Researcher: What surface of the target does this nanobody cover?

Modeller: It covers a patch of strands and neighbouring loops on a bacterial protein annotated as a predicted lactoylglutathione lyase, possibly one domain of it. Aliphatic and aromatic side chains lie there among polar ones. Every structure and change in binding here is computed from modelled interfaces, and none is measured.

Researcher: The target sequence is: MKLNHINLPVRDVAATRDFFTKHFGLVTQMEVGKNFLALLLDDVGLVLNLSNFEKGAVGEVVYHKDFHVGFFVESHERVDAMYASMAADGAASEPPERREGRYGFYVNAPGGFVVEVARMDESFLS

The starting nanobody is: QVQLVETGGGLVQPGGSLRLSCTASGFISSHSILTWYRQAPGKQRELVAVIHAGNGASNYTDSVRGRFTISRDNTKNMVYLQMNSLKPEDTAVYYCNVLFNLSWGQGTQVTVSS

Numbering runs sequentially along each chain, without an antibody scheme. In the first trial, what does A57V do in the binder's CDR2?

Modeller: Predicted binding is reduced. Ala57 lies against the target's Phe36 and Phe53, whereas the valine variant has no reliable placement. A branched side chain may be too bulky beside those rings, though there are no new contacts to confirm it.

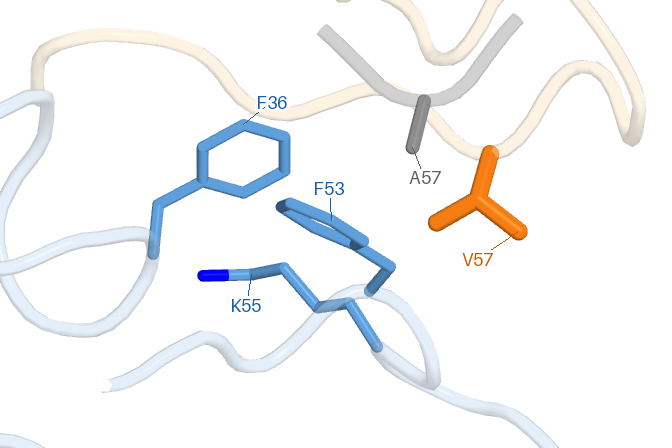
A57V with target Phe36, Phe53 and Lys55; in close-ups the old side chain is gray, the new one orange and the target's residues blue. These views use one predicted model apiece and draw its polar contacts as dashes; the text counts only contacts that most of the models share.

Researcher: What about I33K, in CDR1?

Modeller: Predicted affinity decreases sharply. The binder's Ile33 rests against target Phe53, and with lysine the model cannot settle on a pose. Putting a charge where a hydrophobic side chain meets the ring is probably costly.

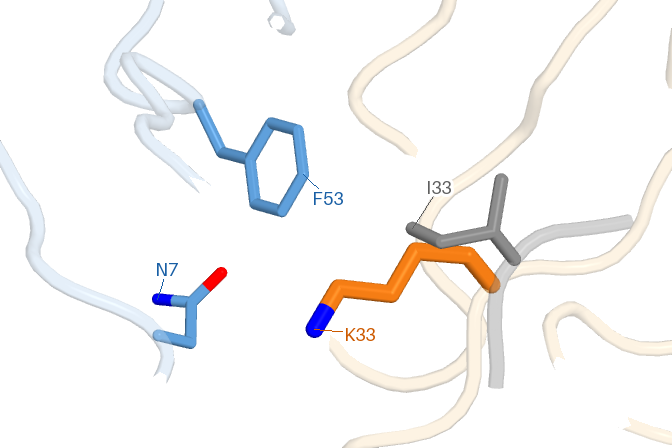
I33K with target Asn7 and Phe53.

Researcher: How does S58I fare in CDR2?

Modeller: Predicted binding is reduced. Serine and isoleucine both only graze target Phe36, but the pose moves. The binder's Ile33 reaches Phe36 while its Ala57 loses that ring, and its Asn55 and Asn59 gain hydrogen bonds to the backbone of target Phe53 and Lys34, respectively. Those gains apparently do not compensate for the rearrangement.

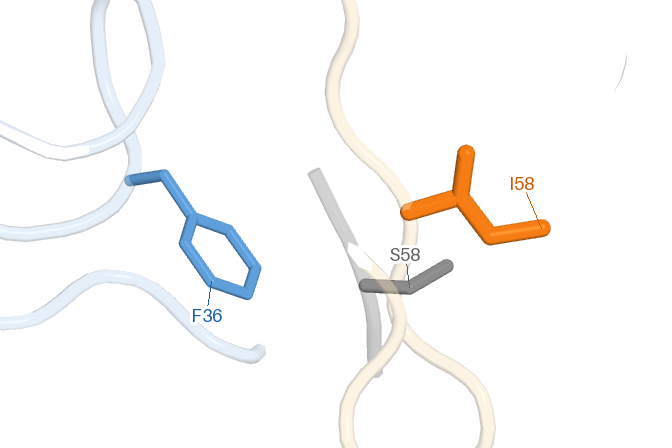
S58I with target Phe36.

Researcher: And H52I, in the same loop?

Modeller: Predicted binding is essentially unchanged. The binder's His52 sits against target Phe53. Isoleucine reaches both Phe53 and Phe36, but binder Ile33 loses its contact with Phe53, so gain and loss may cancel. The starting sequence remains the working design.

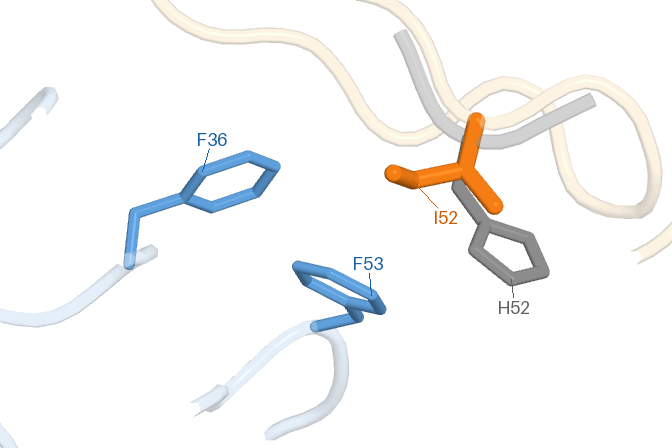
H52I with target Phe36 and Phe53.

Researcher: What happens with F100N, in CDR3?

Modeller: Predicted binding is improved. The binder's Phe100 lies against Leu39 and Val47 on the target's strands. Asparagine only brushes those residues, along with His5 and Asn49, and binder Leu99 loses its contact with target Met30. Lost packing does not explain a gain, but the ring may be too large for this partly polar site. The mutation enters the working design.

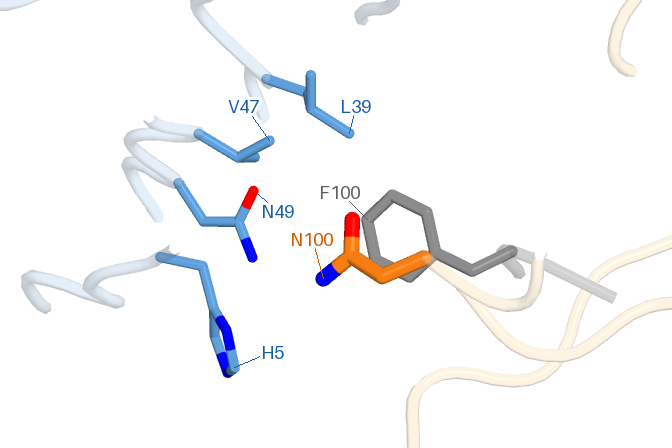
F100N with target His5, Leu39, Val47 and Asn49.

Researcher: What does L99V do next door?

Modeller: Predicted affinity increases. The binder's Leu99 now rests on target Leu39, and valine keeps that hydrophobic contact while binder Asn100 settles against target His5. The shorter side chain may let CDR3 sit closer to the strands. The working design now carries F100N and L99V.

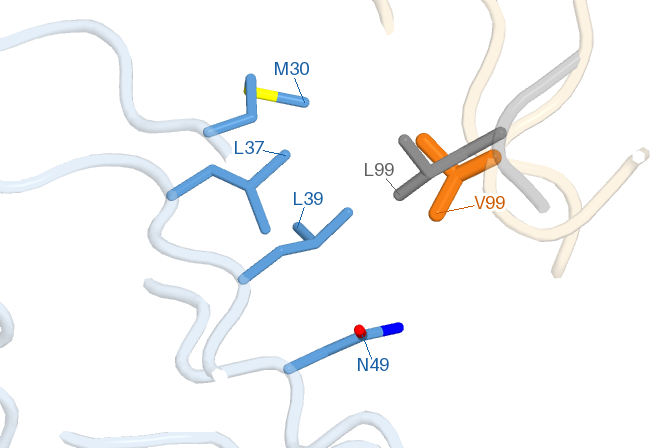
L99V with target Met30, Leu37, Leu39 and Asn49.

Researcher: With those in place, how does N100V compare?

Modeller: It leaves predicted binding about the same. Like asparagine, valine contacts target His5, and it adds Val47. Similar results from a polar and a nonpolar residue suggest that compact size matters more here than the amide group. Asn100 stays.

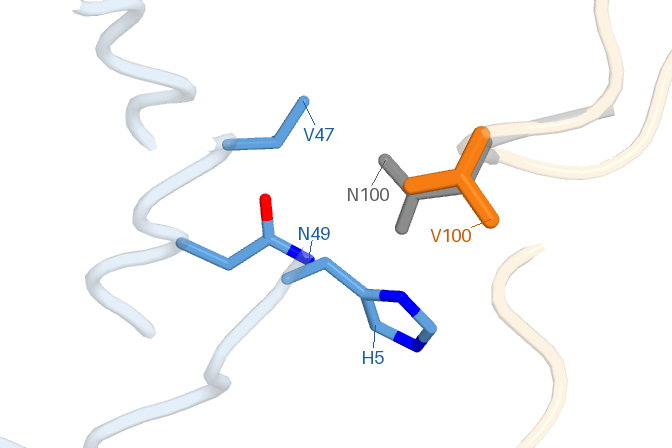
N100V with target His5, Val47 and Asn49.

Researcher: What about N55I, back in CDR2?

Modeller: Predicted affinity decreases. In the working design, binder Asn55 hydrogen-bonds to the backbone of target Phe53, and its own backbone bonds to target Lys55. Isoleucine replaces those bonds with packing against Phe53 and Glu54, and binder Asn100 loses target His5. This loop edge seems better served by a side chain that can hydrogen-bond.

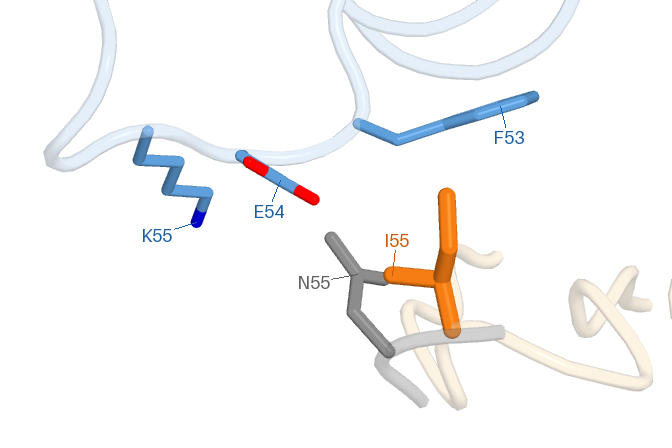
N55I with target Phe53, Glu54 and Lys55.

Researcher: How does N59R turn out in that CDR?

Modeller: Predicted binding is greatly reduced. The binder's Asn59 lies against target Val32 and Phe36. Arginine keeps Phe36 and hydrogen-bonds to the backbone of target Lys34, Asn52 and Glu54, but the pose shifts. Binder Leu47 loses target Met30, Ala57 loses Phe36, and Asn100 loses His5. The long side chain seems to make its bonds at the expense of the wider fit.

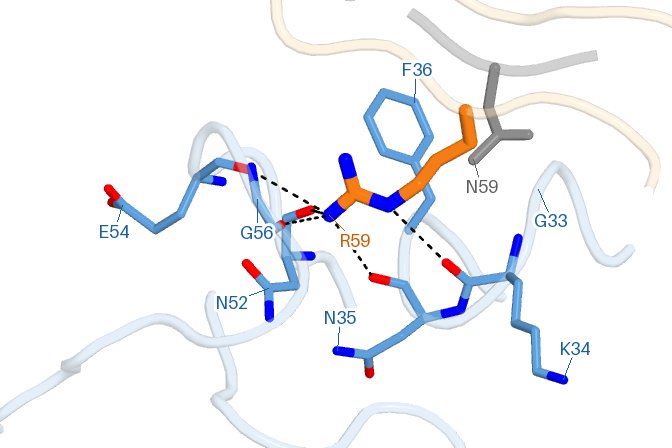
N59R with target residues including Lys34, Phe36, Asn52 and Glu54.

Researcher: And V50I, at the start of CDR2?

Modeller: Predicted affinity decreases steeply. Valine and isoleucine both contact target Val32 and Phe36, yet binder Ile33 loses the contact it has by now with target Leu37, and binder Asn100 loses His5. If valine already fills this space, one extra carbon could hold other parts of the binder away.

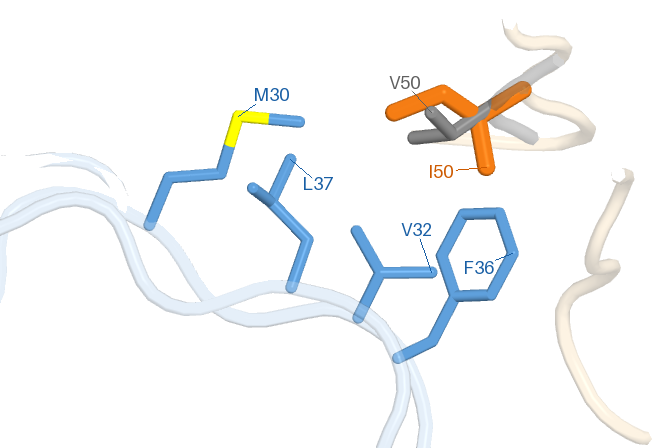
V50I with target Met30, Val32, Phe36 and Leu37.

Researcher: What does H52P do?

Modeller: It brings a large decrease in predicted affinity. The binder's His52 contacts target Phe53, while the proline variant has no dependable pose. Since isoleucine is tolerated here in the starting design, the likelier problem is proline itself, which restricts the backbone and removes its amide hydrogen.

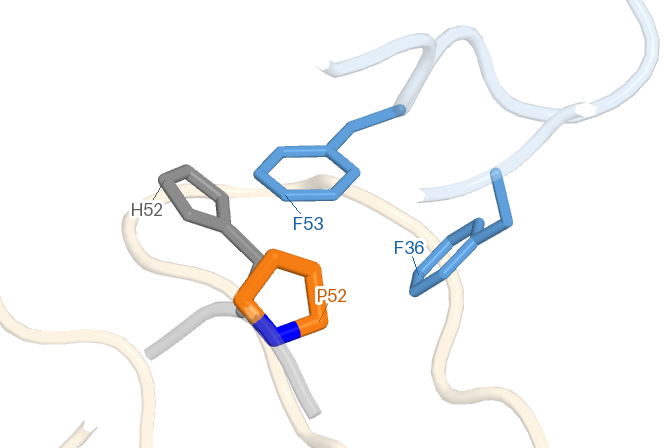
H52P with target Phe36 and Phe53.

Researcher: How about I33V in CDR1?

Modeller: Predicted binding is reduced. The binder's Ile33 spans target Leu37 and Phe53, and valine retains only Phe53. Together with the lysine result, this suggests that the position needs both hydrophobic character and enough reach.

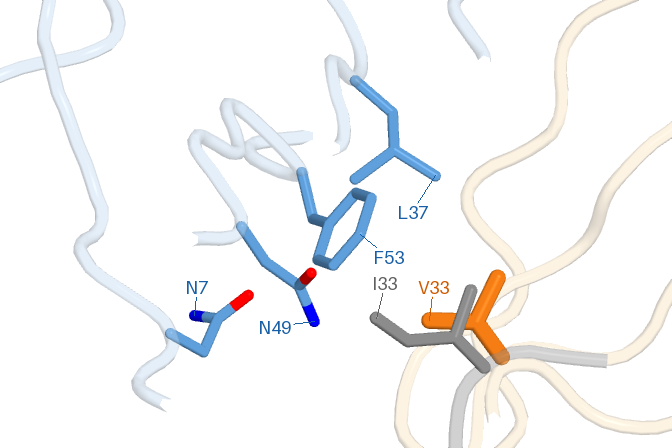
I33V with target Asn7, Leu37, Asn49 and Phe53.

Researcher: What comes of G56A in CDR2?

Modeller: Predicted binding is effectively unchanged. The binder's Gly56 just skims target Lys55, and alanine makes no consistent contact. The position appears peripheral enough to accept a methyl group without benefit, and glycine stays.

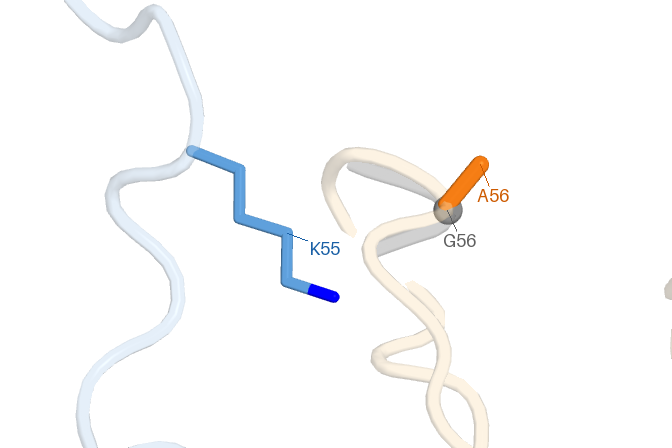
G56A with target Lys55.

Researcher: And N59Y?

Modeller: Predicted affinity decreases substantially. Tyrosine keeps the asparagine's contacts with target Val32 and Phe36 and adds Gly33, but binder Asn100 loses target His5. Arginine costs that same contact, so a large residue at binder position 59 may disturb how CDR3 sits.

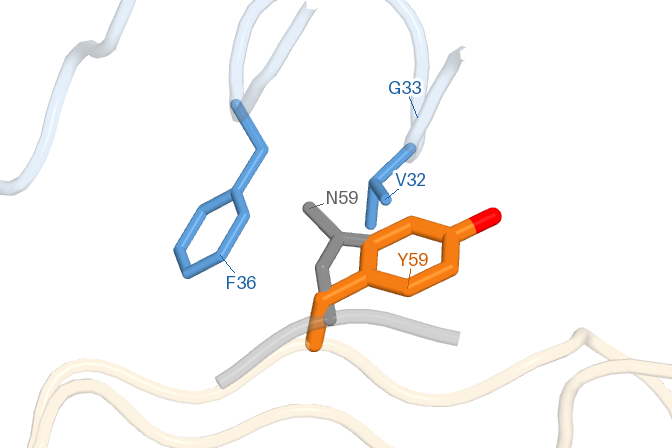
N59Y with target Val32, Gly33 and Phe36.

Researcher: What does A57V do now that the working design has a different CDR3?

Modeller: Predicted binding is strongly reduced. The binder's Ala57 here contacts target Phe36, Phe53 and Lys55. Valine keeps Phe36 and Lys55 but loses Phe53. It fares worse in both backgrounds, which supports the inference that there is room for little more than a methyl group.

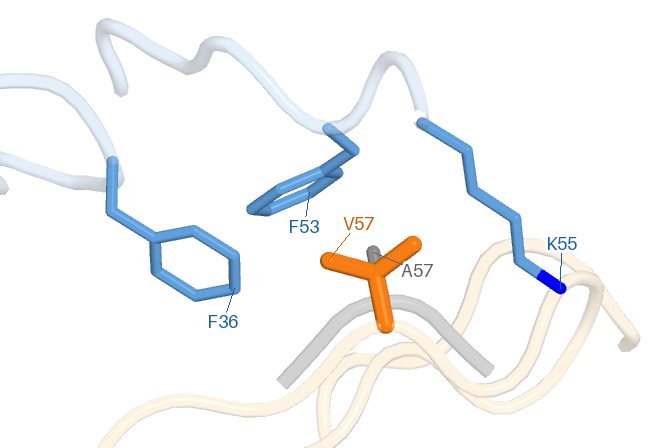
A57V with target Phe36, Phe53 and Lys55.

Researcher: What about N100F, restoring the original residue beside Val99?

Modeller: Predicted affinity decreases by a wide margin. Phenylalanine keeps the contact with target His5 and adds Val47, but binder Val99 loses target Leu39. Valine at position 100 reaches the same residues without that loss, so the ring's bulk probably displaces its neighbour.

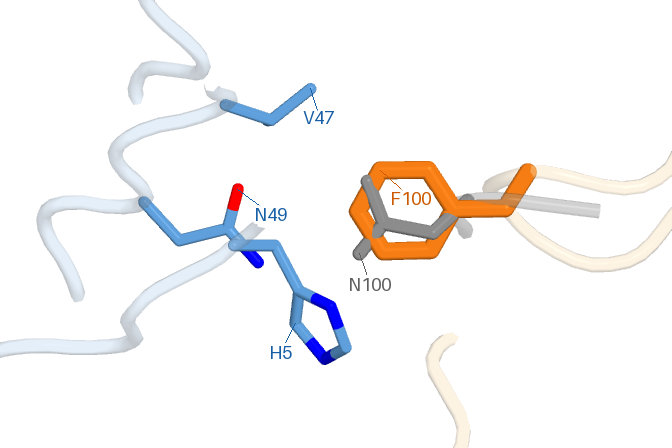
N100F with target His5, Val47 and Asn49.

Researcher: How does N100D compare?

Modeller: Predicted binding is reduced. The binder's Asn100 rests against target His5, whereas aspartate only grazes His5, Val47 and Asn49. The two side chains are nearly the same size, so charge is the likely cause: a carboxylate is costly to draw out of water without a good partner.

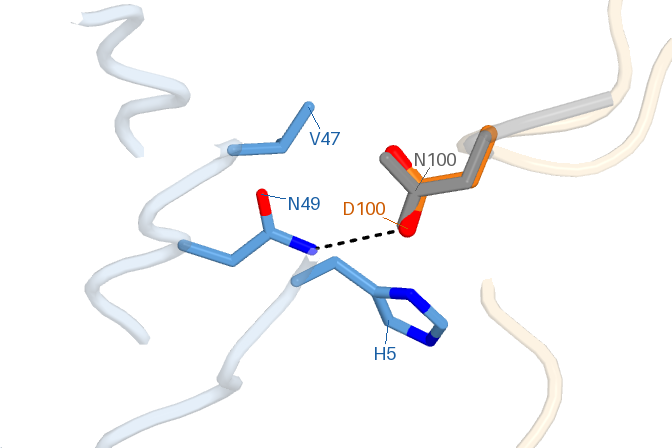
N100D with target His5, Val47 and Asn49.

Researcher: And S58N, in CDR2?

Modeller: Predicted binding is about unchanged. Serine and asparagine each make only glancing contact with target Phe36. Given the isoleucine result, this position seems to tolerate small polar residues better than a branched hydrophobic one. Ser58 stays.

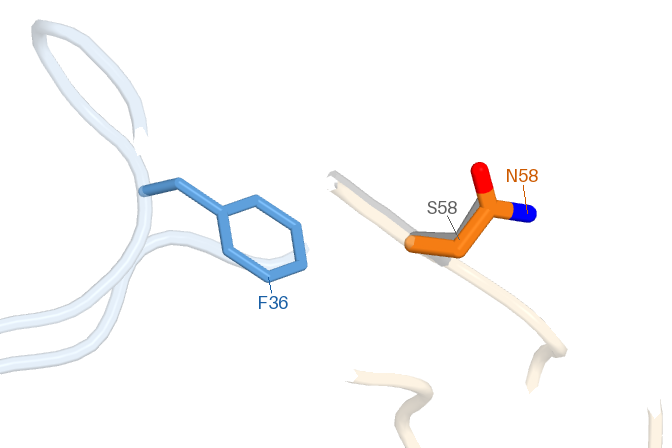
S58N with target Phe36.

Researcher: Which design comes out best overall?

Modeller: The one carrying L99V and F100N. Its predicted binding is greatly improved over the start, although the modelled interface is only moderately confident. Its sequence is: QVQLVETGGGLVQPGGSLRLSCTASGFISSHSILTWYRQAPGKQRELVAVIHAGNGASNYTDSVRGRFTISRDNTKNMVYLQMNSLKPEDTAVYYCNVVNNLSWGQGTQVTVSS

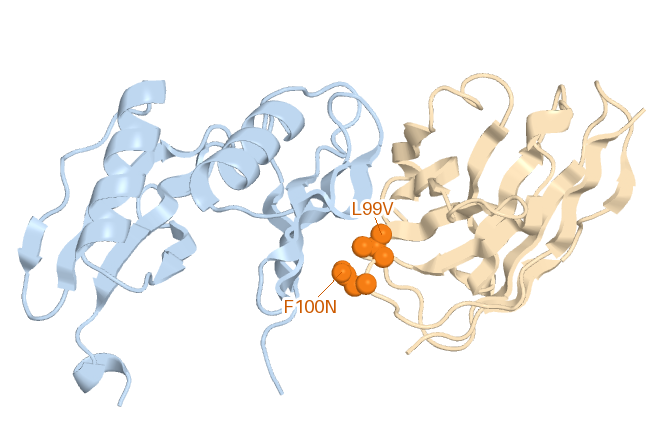
The whole final complex, with the target pale blue, the binder pale orange and the side chains that differ from the start as orange spheres.

Researcher: So what does this target want from a binder?

Modeller: The predictions favor closely sized side chains around target Phe36 and Phe53. On the binder, that means Ile33 reaching Leu37 and Phe53, Val50 against Val32 and Phe36, and a small Ala57 against both rings. Binder position 52 accepts histidine or, in the starting background, isoleucine. Binder Asn55 supplies hydrogen bonds to the target loop, Asn59 fits against Val32 and Phe36, and framework Leu47 covers Met30 and Val32, though no trial varies it.

Over the strands, the predictions favor a compact CDR3, with valine at 99 against target Leu39 and a small, uncharged residue at 100, asparagine or valine, against His5. They disfavor extra bulk at binder positions 50, 57, 59 and 100, lysine or a shorter side chain at 33, aspartate at 100, proline at 52, and isoleucine at 55 or 58. Above all, they favor keeping the whole interface seated over adding contacts at one residue.